# Shaping a minibinder against a GNAT family acetyltransferase

The target is a GNAT family acetyltransferase from Roseobacteraceae. Its binding site combines exposed strand edges, a neighboring helix bearing aromatic and charged side chains, and several loops.

Target sequence: MSVTWGNEPPSVGEYGELRRLAGLSRRAPNAAAKGLEGSLHVVTARERARLVGMGRVVGDGGCFAQIVDIAVDPEFRRQGIGTGILERLIAWAEAELPASCDLSLIADPGSFELYKRFGFEIRTGMVRHPG

The starting design is a 94-residue minibinder: PPPDLNKLFEEVLAIFRSSDSKEEAAKRVKKLKKRVAKAYREDPDPKAEEYEKEALKFIDAVATYLYKNWDDYDPDDPGGEPKGPKVVVVNRSN

Modelled complex:
Amino acid sequence: MSVTWGNEPPSVGEYGELRRLAGLSRRAPNAAAKGLEGSLHVVTARERARLVGMGRVVGDGGCFAQIVDIAVDPEFRRQGIGTGILERLIAWAEAELPASCDLSLIADPGSFELYKRFGFEIRTGMVRHPG
Amino acid sequence: PPPDLNKLFEEVLAIFRSSDSKEEAAKRVKKLKKRVAKAYREDPDPKAEEYEKEALKFIDAVATYLYKNWDDYDPDDPGGEPKGPKVVVVNRSN
């Protein structure tokens, strides 16, 4: 099994489908388009043309950045795709973001071991919707 | 002092990794919770009760996920069900 890694943002349709398969909440197409356009960096994993994994970094490029949309197609789990996404996002962040930049993400317990291997530490946080 | 969530995660994970069954792991997590609760109840910090509740809730969230995903847990790819409470994970920059 070989996946092809890329840095081109996926289409809104591919993005939405991967989020749905991975159990993430729906994003309206215009919100997804705006979000993807605002990415500092995007990593994709593809099986042939099919988007099977992704992750991206958003932020101000200087002081605060966040990893979002870490998602792997359930049919492609157990192949190290999540690890591969993180390796590429962290390599980019270490090369392109100032050393003092806060890099964060929001995780559930299933992902803690993965993120801790990449030097993340668990902290509490708070979430609210603007609407 | 506030609970060390990283240490608590590592302790719960180690219990599950070293147990012969998810039922044994759950039993051992109950013992961990009793030990943690006792430590906070003996702590003179005026916020100790609040810290105890935070620590126990966190232990439960991790253990519930690992219990329910005993056969399907994959440390290299995100996924699995059900999802537990979300937390902020911060890369240490300083």
């Amino acid at each position: 099994m070989s996946v092809t890694w890329g840095n081109e943002p996926p289409s809104v349709g591919e993005y939405g489908e991967l989020r749905r398969l991975a159990g993430l909440s729906r994003r309206a197409p215009n919100a997804a388009a705006k979000g993807l356009e605002g990415s500092l960096h995007v990593v994709t994993a593809r099986e042939r043309a099919r988007l099977v994994g992704m992750g991206r970094v958003v932020g101000d490029g200087g002081c605060f950045a966040q990893i979002v949309d870490i998602a792997v197609d359930p049919e492609f789990r157990r192949q190290g795709i999540g690890t591969g996404i993180l390796e590429r996002l962290i390599a980019w962040a270490e090369a392109e973001l100032p050393a003092s930049c806060d890099l964060s993400l929001i995780a559930d317990p299933g992902s803690f071991e993965l993120y801790k291997r990449f030097g993340f530490e668990i902290r509490t946080g708070m979430v609210r919707h603007p609407g | 002092p506030p609970p060390d969530l990283n240490k608590l995660f590592e302790e719960v994970l180690a219990i599950f990794r070293s147990s012969d069954s998810k039922e044994e792991a759950a039993k051992r997590v109950k013992k961990l919770k009793k030990r943690v609760a006792k430590a906070y109840r003996e702590d003179p910090d005026p916020k100790a009760e609040e810290y105890e509740k935070e620590a126990l809730k966190f232990i439960d969230a991790v253990a519930t996920y690992l219990y329910k995903n005993w056969d399907d847990y994959d440390p290299d790819d995100p996924g699995g069900e059900p999802k537990g409470p979300k937390v902020v994970v911060v890369n240490r920059s300083n």

The binder's first and third helices cover target Phe112 and Ile122. A long binder loop reaches toward target Arg78, Thr83 and Arg117, and a strand near the binder's C-terminus pairs with target strands on both sides.

All structures and binding outcomes here are computed predictions, not measurements. Each variant is made from the working design, the best so far, and its changes are carried forward only if it improves on that design.

## N6F

As long as N6F is included, the binder is predicted to fall far short of the working design. Binder Asn6, in the first helix, hydrogen-bonds to target Lys116 and the backbone of Ile122. Phenylalanine yields no reliable model of the complex, plausibly because its ring adds bulk and cannot make those bonds.

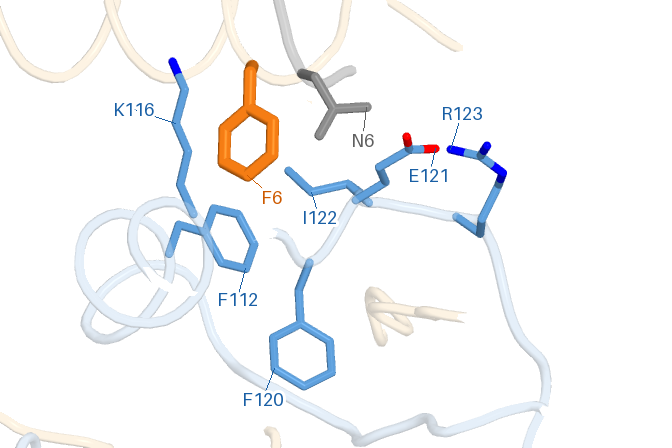
N6F, with the old side chain gray, the new one orange, and target residues including Lys116, Glu121 and Ile122 blue. In every panel, a dashed line is a polar contact in that particular model; the text goes by what most predictions agree on, which may be fewer bonds.

## V88A

With V88A, computed binding comes out about equal to that of the working design. Alanine gives up this binder strand residue's contact with target Thr124 and Gly125 but keeps its backbone bond to Arg123. In this arrangement, the main chain seems to matter more than the side chain.

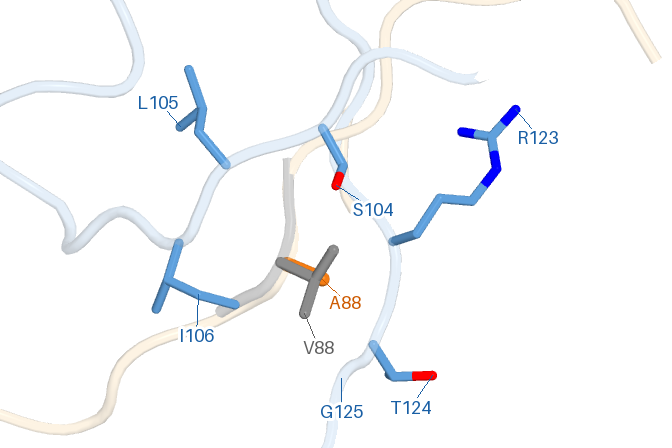
V88A beside target Arg123, Thr124 and Gly125.

## N91H

The N91H variant is expected to bind on par with the working design. Just past the binder's strand, histidine preserves asparagine's contacts with target Leu103 and Phe120, touches Gly119 and hydrogen-bonds to the Phe118 backbone. Losses elsewhere, including the salt bridge from binder Lys86 to target Asp108, may offset these gains.

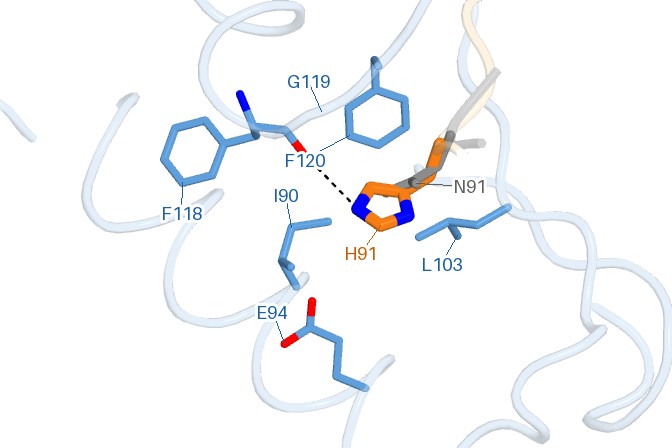
N91H among target Leu103, Phe118, Gly119 and Phe120.

## E10D

With E10D in place, the binder is predicted to track the working design closely. Binder Glu10, in the first helix, rests against target Lys116 and forms a salt bridge with it. The shorter aspartate keeps only the bridge, suggesting that charge pairing is the useful part.

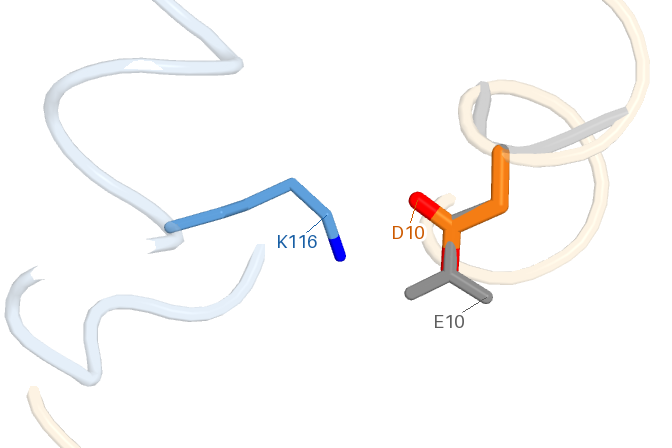
E10D beside target Lys116.

## G79W and P85V

With G79W and P85V, modelled binding comes out weaker than for the working design. In the binder's loop, Gly79 only grazes target Arg77, and Pro85 lies lightly against target Ala107, Asp108 and Pro109. The variant cannot be placed with confidence. Replacing a flexible glycine or a rigid proline could reshape the loop, but the effects cannot be separated.

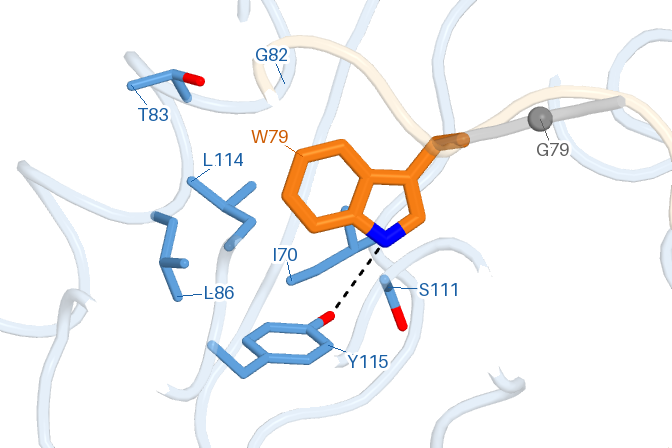
G79W with target Ile70, Thr83, Leu114 and Tyr115.

## D77I

The D77I variant is expected to bind more weakly than the working design. Binder Asp77 hydrogen-bonds to the target backbone from Arg78 through Gly82. Isoleucine loses these bonds, while staying against target Arg77 and gaining a backbone bond to Ser111. Other loop contacts shift too, so a branched, nonpolar side chain may be a poor fit for these polar surroundings.

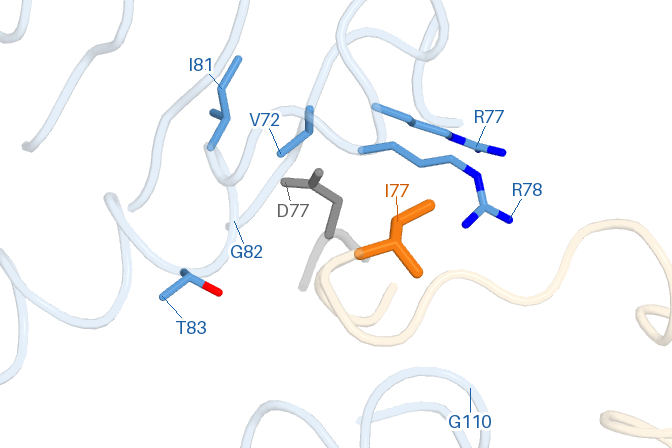
D77I near target Arg77, Arg78, Ile81 and Gly82.

## R17G

As long as R17G is included, the binder is predicted to underperform the working design. Binder Arg17 forms a salt bridge from the first helix to target Glu113. Glycine removes the charge and tends to loosen helices, and either effect could explain why no dependable bound structure emerges.

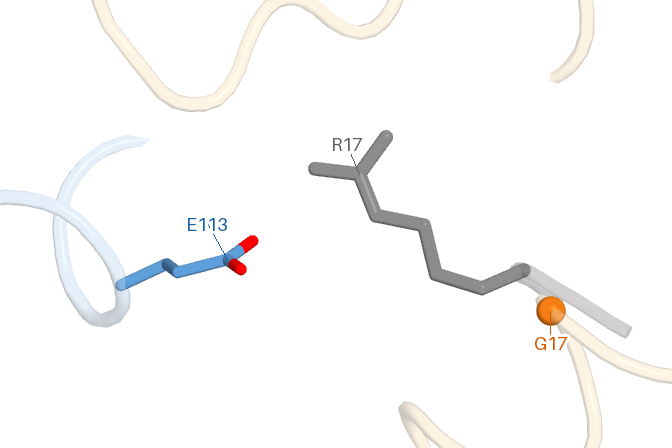
R17G beside target Glu113.

## V87N

With V87N, predicted binding is about equal to that of the working design. Binder Val87 pairs with the backbone of target Ala107 and leans on Phe112 and Ile122, whereas asparagine merely brushes Ile106 and Gly125. New bonds from binder Glu81 to target Arg19 and Ser25, and from binder Pro78 to target Tyr115, may compensate.

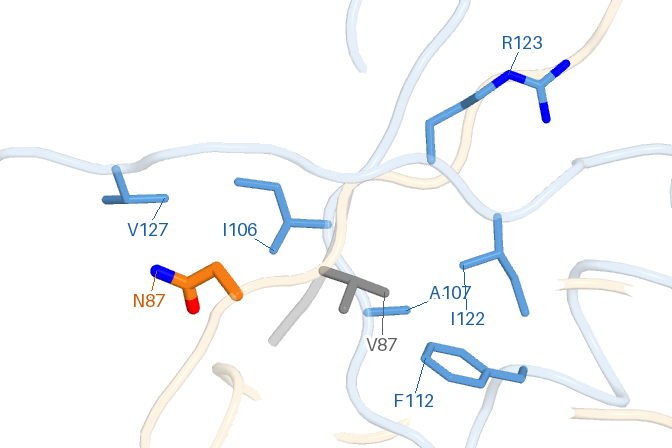
V87N among target Ile106, Ala107, Phe112 and Ile122.

## D76G

The D76G variant is expected to show weaker binding than the working design. Binder Asp76 ties the loop to target Gly82 and Thr83 through hydrogen bonds, and to Arg117 through a salt bridge. With glycine the binder's placement is uncertain, perhaps because the carboxylate helps anchor the loop.

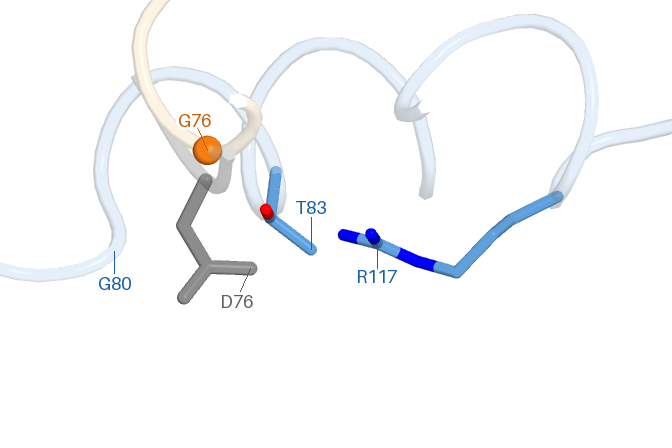
D76G near target Gly80, Thr83 and Arg117.

## G79Y and V89W

Carrying G79Y and V89W, the binder is predicted to trail the working design. Binder Gly79 hardly meets the target, but binder Val89 pairs with the backbone of target Leu105 and nestles against Leu105 and Phe120. No convincing complex results. Tryptophan may overcrowd the strand, or tyrosine may disturb the loop, and neither is tested alone.

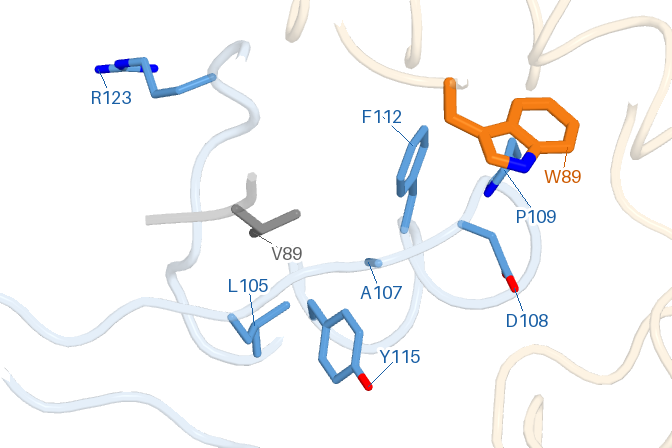
V89W, laid onto the earlier design's pose, with target Leu105, Phe112 and Tyr115.

## D77S and P82A

With D77S and P82A, computed binding comes out stronger than for the working design, and both changes are kept. Binder Ser77 gives up aspartate's bonds to the target backbone and only skims Gly110, Ser111 and Leu114. Binder Ala82 meets target Asp108, where proline had no steady partner, and the backbone of binder Pro78 gains a bond to target Tyr115.

The loop appears to settle differently, which may repay the lost contacts, among them the bridge from binder Lys86 to target Asp108. Neither change can be credited alone, but the Asp77 network is evidently dispensable in this combination.

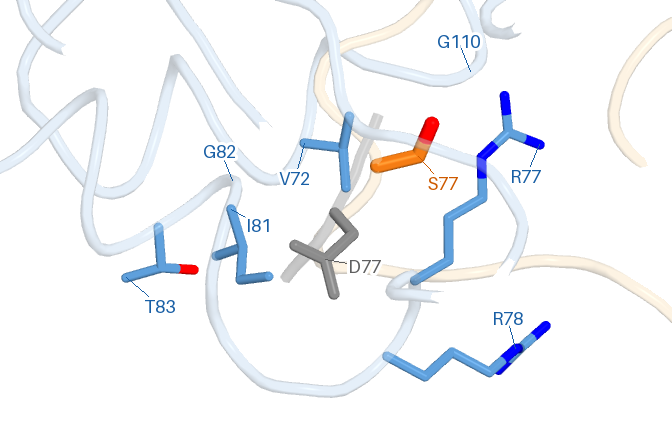
D77S with target Arg77, Arg78, Gly82 and Gly110.

## D76A

The D76A variant is expected to bind more weakly than the new working design. Binder Asp76 now holds the target through its salt bridge to Arg117. Alanine loses it and makes only glancing contact with Thr83 and Leu114, while binder Pro75 also loses its bond to Arg117. Together with D76G, this points to a need for the negative charge.

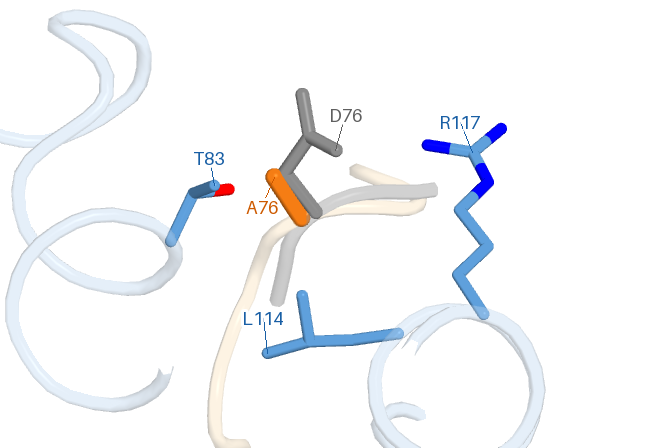
D76A near target Thr83, Leu114 and Arg117.

## P75W

As long as P75W is included, the binder is predicted to underperform the working design by a wide margin. The backbone of binder Pro75 hydrogen-bonds to target Arg117, and tryptophan leaves the complex without a trustworthy arrangement. Proline's compact ring may hold a loop shape that a large aromatic residue cannot maintain.

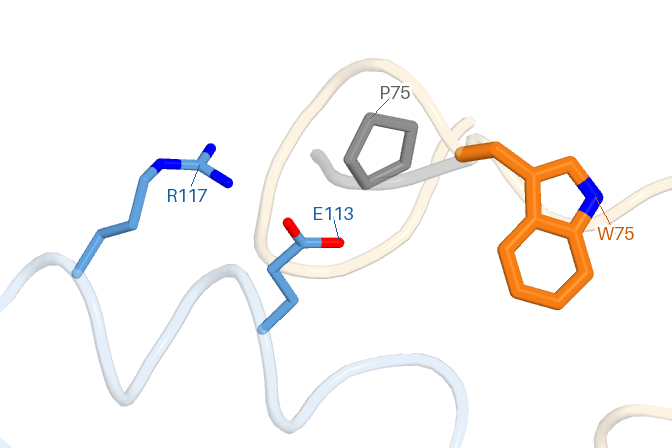
P75W, laid onto the earlier design's pose, with target Glu113 and Arg117.

## F9I

With F9I, modelled binding comes out far weaker than for the working design. Binder Phe9 reaches from the first helix to target Phe112, Glu113, Lys116 and Ile122. Isoleucine is also hydrophobic, yet gives no well-defined complex, suggesting that this patch needs the breadth of a flat ring.

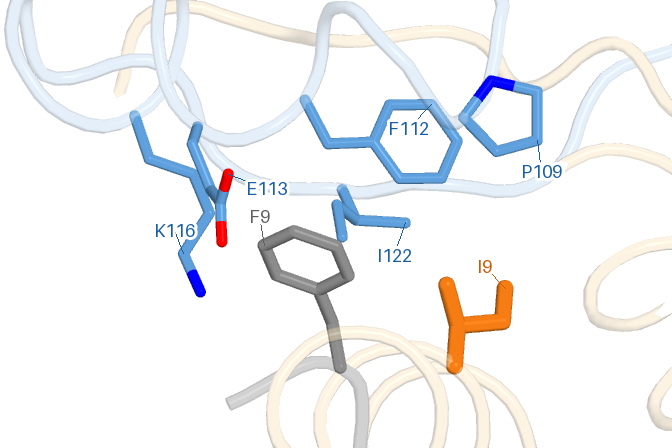
F9I among target Phe112, Glu113, Lys116 and Ile122.

## K86Y

The K86Y variant is expected to bind more strongly than the working design, and the change is carried forward. Binder Lys86 lies against target Ile106. Tyrosine instead meets Phe112 and pairs with the Ala107 backbone, taking over both roles from binder Val87. The strand appears to slide by one residue, since binder Val90 now pairs with target Leu103, as Asn91 did before.

The helices also gain contacts, with binder Leu5, Glu54 and Val62 reaching target Arg123, Thr124 and Phe112, respectively. An aromatic ring beside Phe112 may favor this whole arrangement.

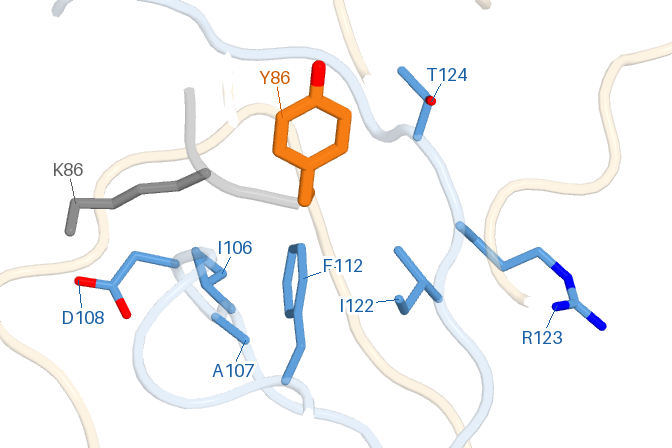
K86Y with target Ile106, Ala107, Phe112 and Ile122.

## V90F

With V90F included, the binder is predicted to outbind the working design, so this change is kept. At the end of the binder's strand, phenylalanine retains valine's backbone bond to target Leu103 and its contacts with Leu103 and Phe120. It also reaches target Ile90 and Gly119, probably filling this largely hydrophobic space more completely.

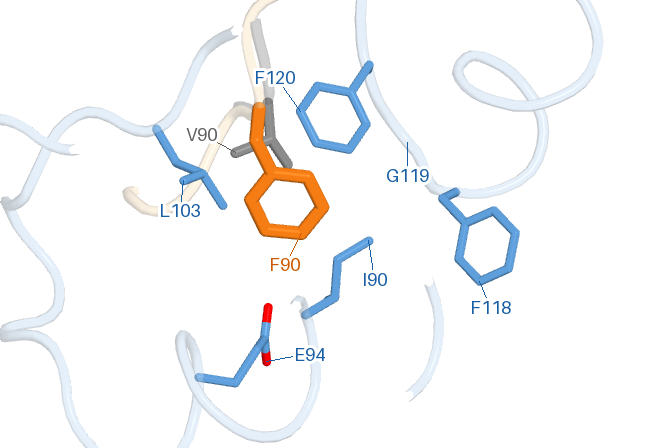
V90F among target Ile90, Leu103, Gly119 and Phe120.

## Y86W

With Y86W, computed binding comes out level with that of the working design. Like binder Tyr86, tryptophan pairs with the backbone of target Ala107 and touches Phe112. It adds contact with Ile122, while binder Glu81 no longer rests against target Ser25. Either ring seems adequate, and tyrosine stays.

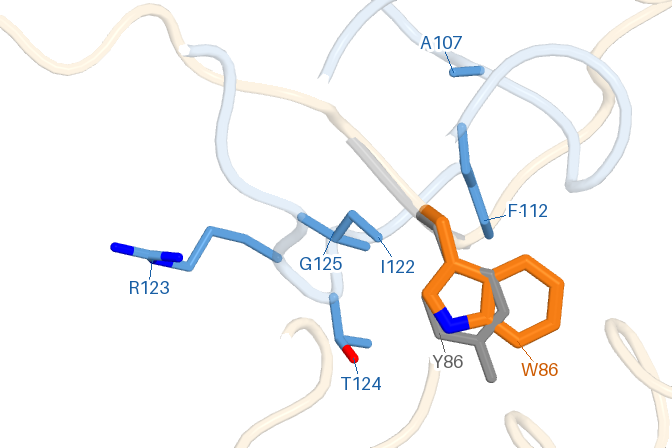
Y86W beside target Ala107, Phe112 and Ile122.

## N91R

The N91R variant is expected to bind on par with the working design. Binder Asn91 now only grazes target Gly119 and Glu121, and arginine finds no lasting partner. Binder Arg92 loses a bond to the backbone of target Cys101 at no apparent cost. Position 91 seems peripheral, and asparagine stays.

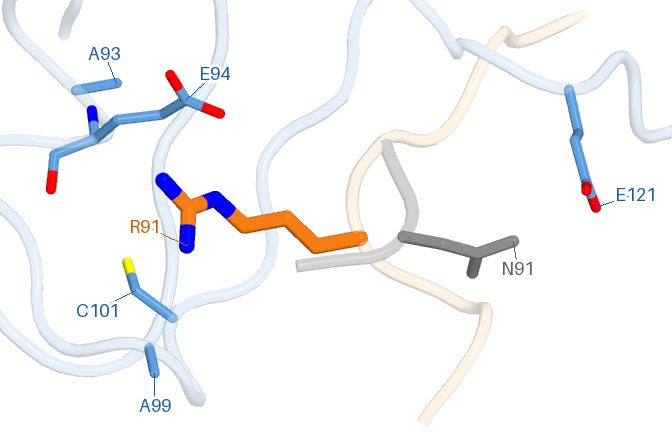
N91R with target Glu94, Cys101 and Glu121.

## The resulting design

The best design combines D77S, P82A, K86Y and V90F. It is predicted to bind far better than the starting design, and its interface is modelled with confidence.

Final sequence: PPPDLNKLFEEVLAIFRSSDSKEEAAKRVKKLKKRVAKAYREDPDPKAEEYEKEALKFIDAVATYLYKNWDDYDPDSPGGEAKGPYVVVFNRSN

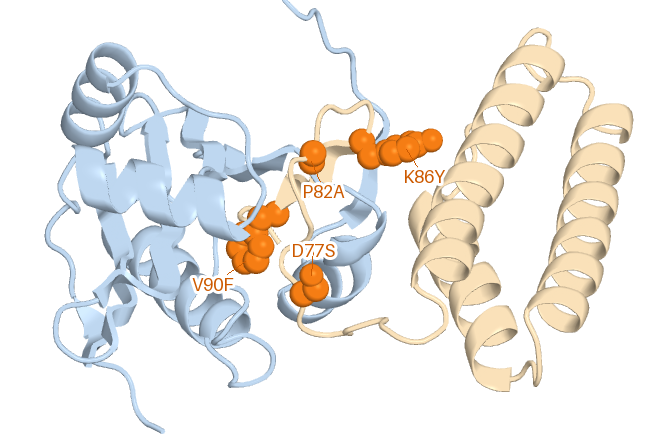
The final complex, with the target pale blue, the binder pale orange and the side chains that differ from the start as orange spheres.

## What this target wants from a binder

The predictions favor a binder strand that pairs with target Leu103, Leu105 and Ala107 on one side and Glu121 and Arg123 on the other, with an aromatic residue at each end. Tyrosine or tryptophan suits binder position 86, against target Phe112. Phenylalanine suits binder position 90, among target Ile90, Leu103 and Phe120.

On the binder's first helix, they favor an aromatic Phe9 over target Phe112 and Ile122, flanked by polar partners: Asn6 for the target backbone, either acidic residue at position 10 for target Lys116, and Arg17 for target Glu113. In the binder's loop, they favor Pro75 and a negatively charged Asp76 facing target Arg117, along with the small Ser77 and Ala82 as a pair.

The predictions argue against a bulky ring at binder position 6 or 75, isoleucine at 9 or 77, and stripping the charged side chain from 17 or 76. Large aromatics at 79 are also suspect, though they appear only alongside other changes. Additional contacts are no guarantee of better predicted binding, so each change is best judged by what happens across the whole interface.